A phenylalanine in a loop, with an arginine a few residues before it, marks this site on the bacterial endolytic peptidoglycan transglycosylase RlpA. A 94-residue minibinder faces it with helices 2 and 4.

Target sequence: MQAKAFAVAFAVCLSFAGGAQAESGIASVYGHRDGYAGKKTASGERMNPAALTAAHRTLPFGTHVRVTNRKNGRSVVVRISDRGPFIRGRVIDLSPAAARAIGVAGLAPVTLARN

Starting binder: MLSEKEIKKTWKEVQKLIKKISKAGDNAKNKDKKELHALALELVKESPKKDAKKVIKKLKKEKKKADEEVKEVLGLLLQDIVNDGFMTQEELNQ

Predicted starting complex, target first:
Amino acid sequence: MQAKAFAVAFAVCLSFAGGAQAESGIASVYGHRDGYAGKKTASGERMNPAALTAAHRTLPFGTHVRVTNRKNGRSVVVRISDRGPFIRGRVIDLSPAAARAIGVAGLAPVTLARN
Amino acid sequence: MLSEKEIKKTWKEVQKLIKKISKAGDNAKNKDKKELHALALELVKESPKKDAKKVIKKLKKEKKKADEEVKEVLGLLLQDIVNDGFMTQEELNQ
Repeated sequence: MQAKAFAVAFAVCLSFAGGAQAESGIASVYGHRDGYAGKKTASGERMNPAALTAAHRTLPFGTHVRVTNRKNGRSVVVRISDRGPFIRGRVIDLSPAAARAIGVAGLAPVTLARN
Repeated sequence: MLSEKEIKKTWKEVQKLIKKISKAGDNAKNKDKKELHALALELVKESPKKDAKKVIKKLKKEKKKADEEVKEVLGLLLQDIVNDGFMTQEELNQ
């Protein structure tokens, strides 16, 4: 599974943020030792820390979003499965797997583009 | 589908979260706001149509009287309810 995710992430890293949906802000991480793993998300699916998923306030569930870590330039494509974060300045809550893919350990500045 | 008993219990939990977030004001935790949104959306989606309509009506009333912290969450929630097909955009705008 991770090998296929690397191939997908590589292809997305070469993609352009071409849509009007570009957004910048702070990413955070959820689903690791915080009580969320295995719990039902807003979309109804269970939070899987190993899946490339994220929470966003408004994007439709199932939307694929390219998340670029502005500190290191690394990108990952996530699927929106949940709502939030409801904190000013934060634009996305990443699964642990998504965060690891782009080197995010806590809070990080990111850009979002619909894929 | 949720039973009448489950619907009543869950609605009480929704009201409790609304009060908790309002009391906390600027200190309201993201976890509580996420839980409010998820629980209320599930309540609408998993209730029989008649009960879901009553829940939606109560959610609209709560939003109208809510402070800014709760109003933001309920506004996004009601839009998701529209997007999931449980209410029209026109009904929300009323």

All structures and binding outcomes here are computed predictions, not measurements. Each variant is made from the parent, the best design so far, and compared with it. Edits always refer to the binder, and carry forward only when a variant becomes the parent.

## Variant 1

Q: What impact do N30K+K34E have on binding strength?

A: Predicted strength falls sharply. In the parent, Asn30 hydrogen-bonds to the backbone of target Phe86, while Lys34 forms a salt bridge with target Asp82. The variant cannot be placed reliably. Glutamate may repel that aspartate, but either edit could be responsible.

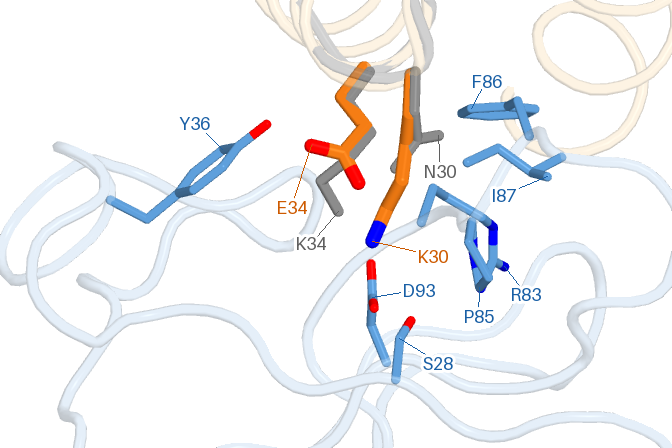
N30K+K34E laid onto the parent's pose near target Tyr36, Phe86 and Asp93, with old side chains gray, new ones orange and target residues blue. Each close-up shows one of several predicted models, with close polar atoms joined by dashes; some don't hold up in repeat predictions, and the text doesn't count them.

## Variant 2

Q: Does N30F bring about stronger binding than the parent's?

A: No, modelled binding weakens greatly, and no dependable pose emerges. Binder Asn30 lies against target Pro85 and Ile87 while bonding to the backbone between them. Phenylalanine lacks the amide for that bond and may be too bulky here.

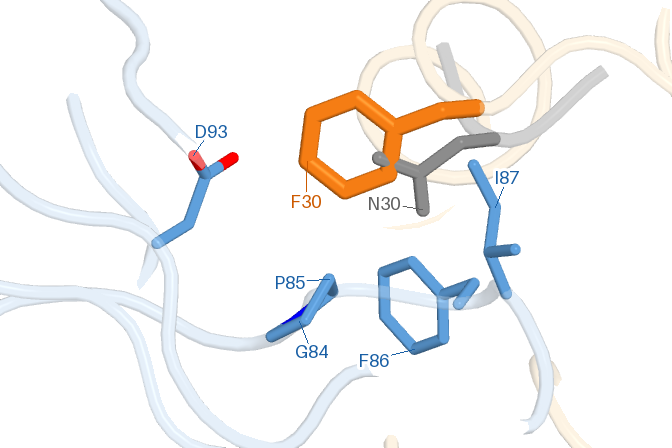
N30F beside target Pro85, Phe86 and Ile87.

## Variant 3

Q: Which direction does affinity move with D80V?

A: Steeply downward, in the prediction. Asp80, on binder helix 4, rests against target Arg83 and forms a salt bridge with it. With valine the binder's placement becomes uncertain, suggesting that the charge pair helps anchor this helix.

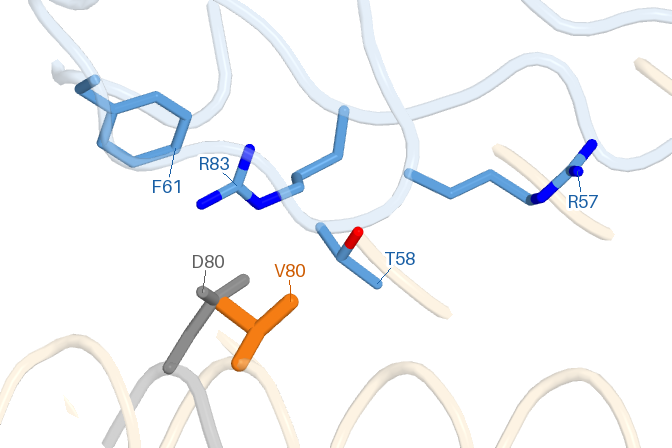
D80V with target Arg57, Phe61 and Arg83.

## Variant 4

Q: Do N30I+L76W undermine what the parent already does well?

A: Yes, they severely undermine predicted binding. Isoleucine removes the amide of binder Asn30, and tryptophan replaces a leucine lying against target Arg57 and Phe86. With two edits and no trustworthy pose, the effect of tryptophan itself stays unknown.

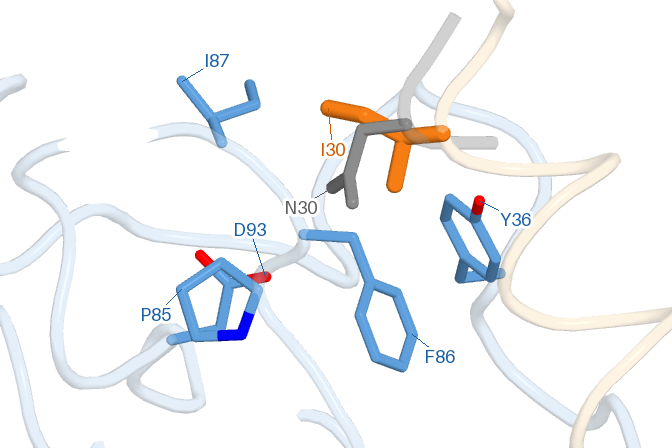
N30I among target Pro85, Phe86 and Ile87.

## Variant 5

Q: How do N30G+E72A change binding?

A: They badly erode modelled binding, leaving no clear pose. Binder Glu72 only grazes target Arg57, whereas glycine strips away the Asn30 side chain and may loosen helix 2. That makes N30G the likelier cause, though it is not tested alone.

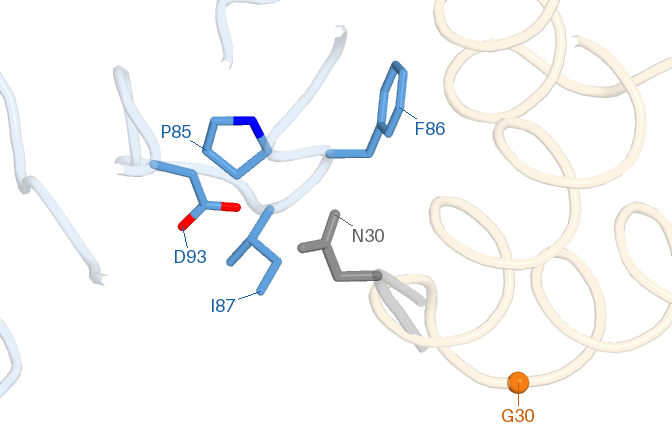
N30G laid onto the parent's pose beside target Pro85, Phe86 and Ile87.

## Variant 6

Q: How do L76Q+D80R affect binding strength?

A: Computed strength drops steeply, and the binder's position is unresolved. Glutamine puts a polar group where leucine meets target Phe86, while arginine turns the salt bridge with target Arg83 into a likely repulsion. Both could contribute.

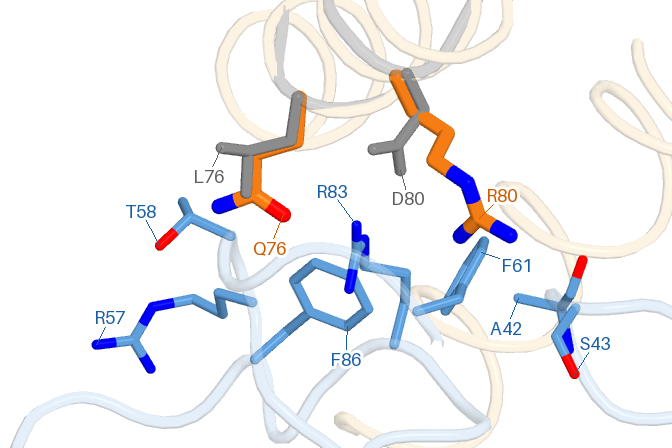
L76Q+D80R laid onto the parent's pose near target Arg57, Arg83 and Phe86.

## Variant 7

Q: Do K33E+A38Q give stronger binding than the parent's?

A: No, binding is predicted to be far weaker. Binder Glu33 still touches target Phe86, as lysine does. Where binder Ala38 just brushes target Ala42, glutamine hydrogen-bonds to the target backbone at Lys40, Thr41 and Ala42. These contacts do not explain the loss: extra hydrogen bonds need not make a better design.

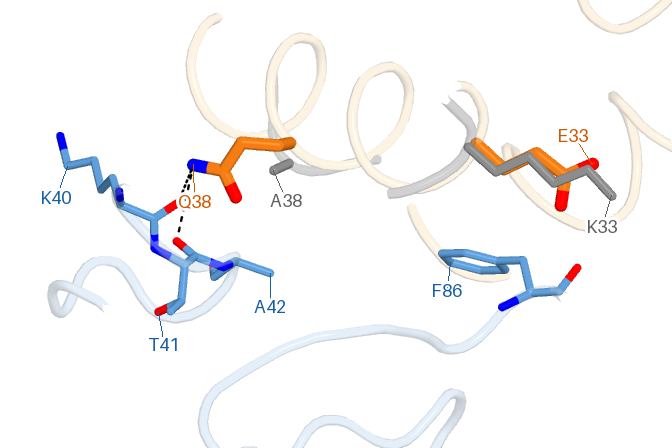
K33E+A38Q with target Lys40, Thr41, Ala42 and Phe86.

## Variant 8

Q: Which way does affinity move with L76Y?

A: Predicted affinity moves upward. Tyrosine keeps leucine's contacts with target Arg57 and Phe86 and also reaches target Thr58. An aromatic ring can lie against both arginine and phenylalanine, and its hydroxyl tolerates polar surroundings, which plausibly explains the fit. This variant becomes the parent.

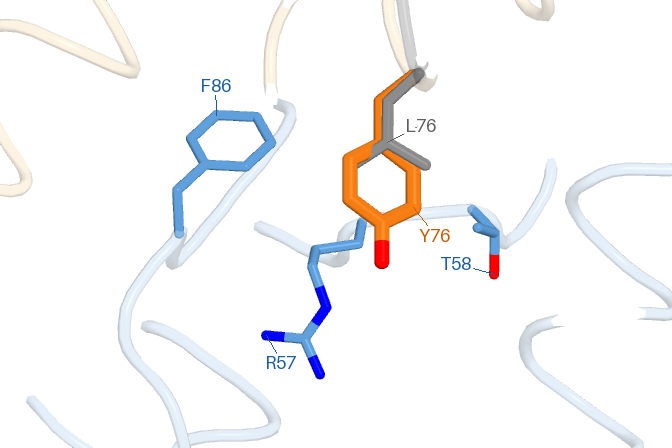
L76Y beside target Arg57, Thr58 and Phe86, with the old binder laid onto the new pose.

## Variant 9

Q: Do K33L+K34L undermine what the new parent does well?

A: Yes, modelled binding suffers greatly. Binder Leu33 touches target Phe86 and Ile87 but loses lysine's hydrogen bond to the Phe86 backbone. Binder Leu34 stays against target Tyr36 and Phe86, yet gives up Tyr30, the Asp82 salt bridge and the bond to the Arg83 backbone. Binder Glu42 also loses its bridge to target Lys40. Hydrophobic contact apparently cannot replace these polar links.

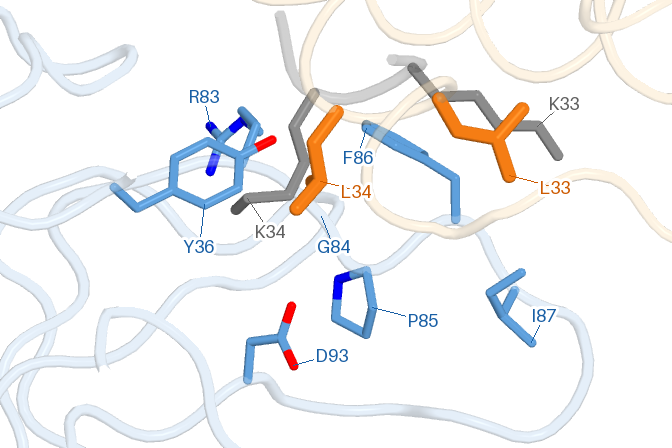
K33L+K34L with target Tyr36, Arg83, Phe86 and Ile87.

## Variant 10

Q: Briefly, how do G75E+Y76L change binding?

A: They erode predicted binding. Neither glycine nor glutamate at binder position 75 makes lasting contact with the target. Returning to Leu76 gives up target Thr58, and binder Lys33 loses its backbone bond to target Phe86. This agrees with the earlier gain from tyrosine, although Glu75 may play a part.

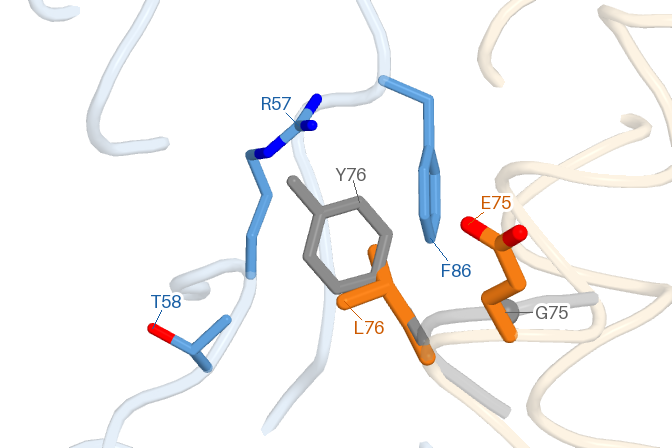
G75E+Y76L with target Arg57, Thr58 and Phe86.

## Variant 11

Q: What is the impact of K34I+E42L on binding strength?

A: A large decrease is predicted. Binder Ile34 still nestles among target Tyr30, Tyr36 and Phe86, but cannot make lysine's bonds to target Asp82 and Arg83. Binder Leu42 merely skims target Lys40, glutamate's salt-bridge partner, and binder Lys31 leaves target Tyr36. The lost charge pairs are a likely cause, though their shares cannot be separated.

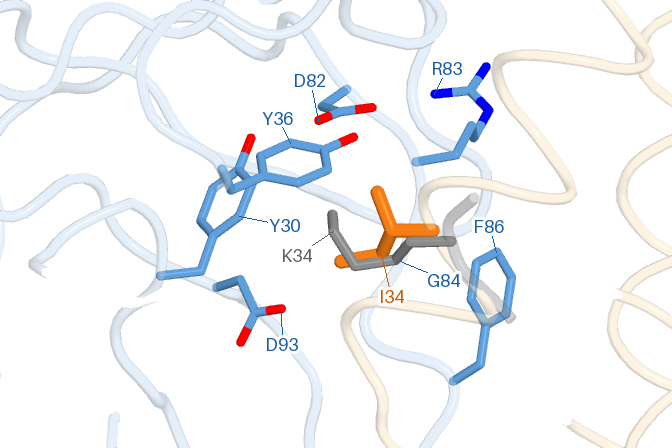
K34I among target Tyr30, Tyr36, Asp82 and Phe86.

## Variant 12

Q: Do L41F+Y76E produce stronger binding than the parent's?

A: No, computed binding is much weaker, with no reliable pose. Phenylalanine adds bulk where binder Leu41 meets target Ala42, and glutamate removes the ring lying against target Arg57, Thr58 and Phe86. Any attraction between glutamate and that arginine seems too little to offset the combined changes.

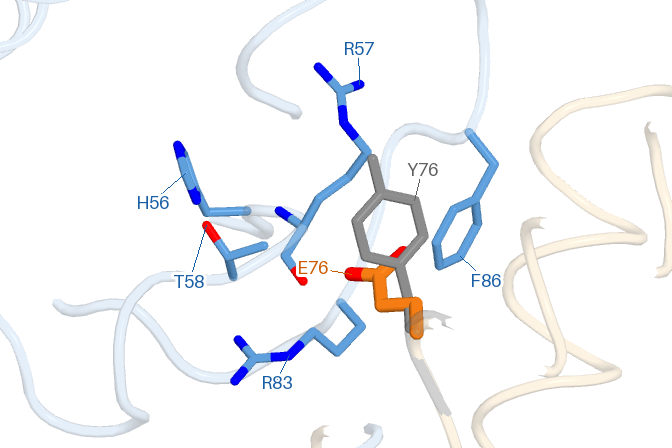
Y76E laid onto the parent's pose near target Arg57, Thr58 and Phe86.

## Variant 13

Q: In which direction does N30S move affinity?

A: Downward, as modelled. Serine keeps the hydrogen bond to the target Phe86 backbone and the contact with Ile87, but misses target Pro85 and Asp93, which asparagine reaches in this parent. Nearby, binder Lys34 loses target Tyr30 and Asp82, and binder His37 loses target Phe86. Asparagine's longer reach may help seat the whole helix.

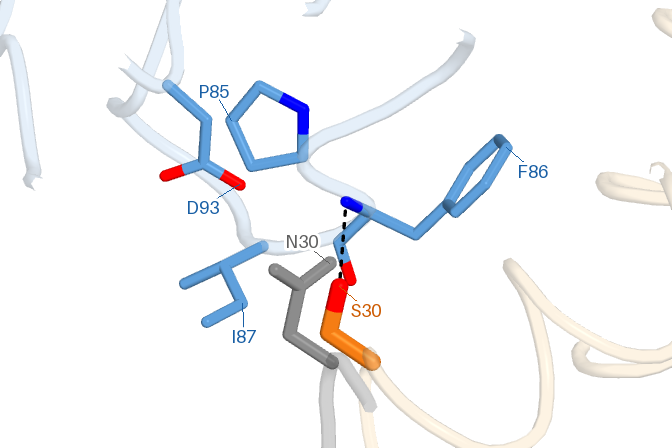
N30S beside target Pro85, Phe86, Ile87 and Asp93.

## Variant 14

Q: Do K45R+D84E undermine the parent's hold on the target?

A: No, they are predicted to build on it. Binder Lys45 only brushes target Ser43, whereas arginine hydrogen-bonds to the backbone of target Ala42. Binder Glu84 just reaches target Phe61, where aspartate has no lasting contact. The new hydrogen bond is a plausible reason, but neither edit is isolated. Both carry forward, alongside Tyr76, in the new parent.

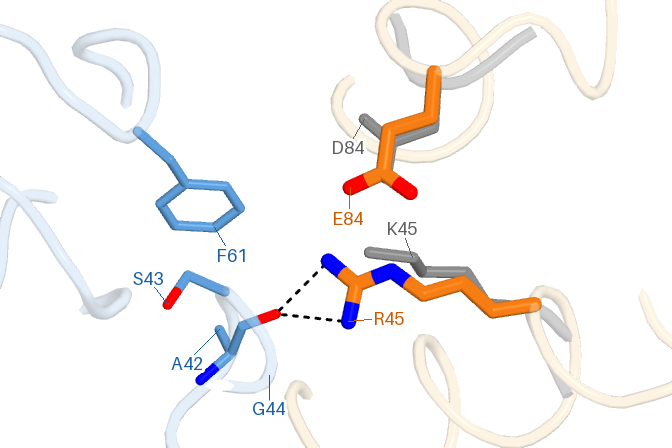
K45R+D84E with target Ala42, Ser43 and Phe61.

## Variant 15

Q: In short, what do R45I+V73I do to binding?

A: They heavily erode expected binding. Neither isoleucine stays in touch with the target, so the Arg45 bond to target Ala42 and the Val73 contact with target Phe86 both disappear. Binder Lys34 also loses a salt bridge with target Asp93. A like-charge encounter between binder Lys31 and target Lys39 goes away, apparently without compensating.

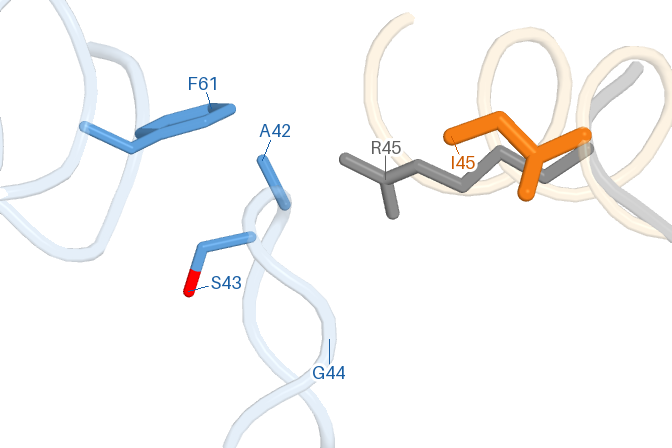
R45I near target Ala42, Ser43 and Gly44.

## Variant 16

Q: What effect do V73F+D80W have on binding strength?

A: Predicted strength plunges, and no convincing pose remains. Large rings replace the binder's valine against target Phe86 and its aspartate paired with target Arg83. Crowding is possible, and losing the charge would fit the other variants at position 80.

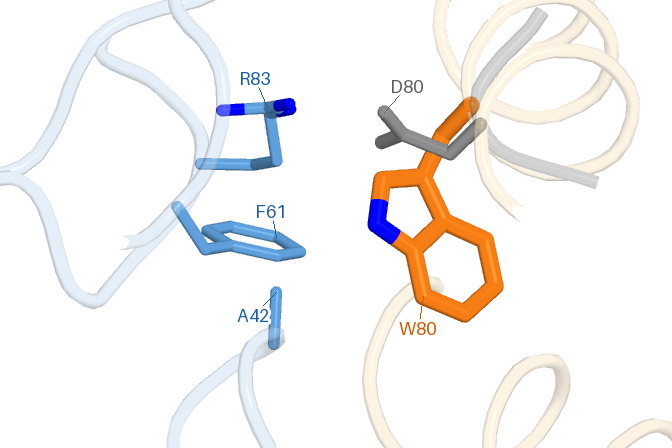
D80W laid onto the parent's pose near target Ala42, Phe61 and Arg83.

## What the target wants

The best design is variant 14, which carries K45R+L76Y+D84E. Its predicted binding is far better than the starting binder's, and its interface is modelled with confidence.

Final binder: MLSEKEIKKTWKEVQKLIKKISKAGDNAKNKDKKELHALALELVRESPKKDAKKVIKKLKKEKKKADEEVKEVLGYLLQDIVNEGFMTQEELNQ

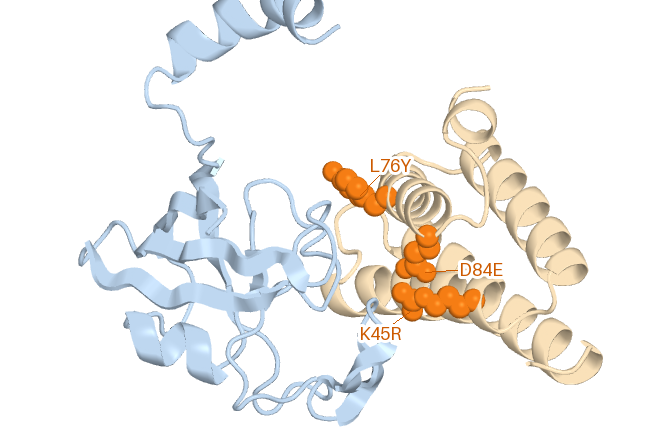
The whole final complex, with the target pale blue, the binder pale orange and the side chains changed by K45R+L76Y+D84E as orange spheres.

The predictions favor a binder that surrounds target Phe86 while bonding to the backbone and charges nearby. On helix 2, that means asparagine at position 30, reaching the Phe86 backbone and target Asp93, and lysine at 34, whose stem lies among aromatic rings while its tip pairs with target Asp82 and Asp93. Binder Lys33 and His37 also flank Phe86. Farther along, binder Glu42 pairs with target Lys40, and binder Arg45, favored together with Glu84, bonds to the target Ala42 backbone.

On helix 4, the favored design has compact valine at 73, tyrosine at 76 across target Arg57, Thr58 and Phe86, and aspartate at 80 facing target Arg83. Single edits support the choices at binder positions 30, 76 and 80; the rest depend on paired edits or modelled contacts.

The predictions argue against enlarging or shrinking binder Asn30, reversing the interface's charges, or trading its salt bridges and hydrogen bonds for hydrophobic side chains.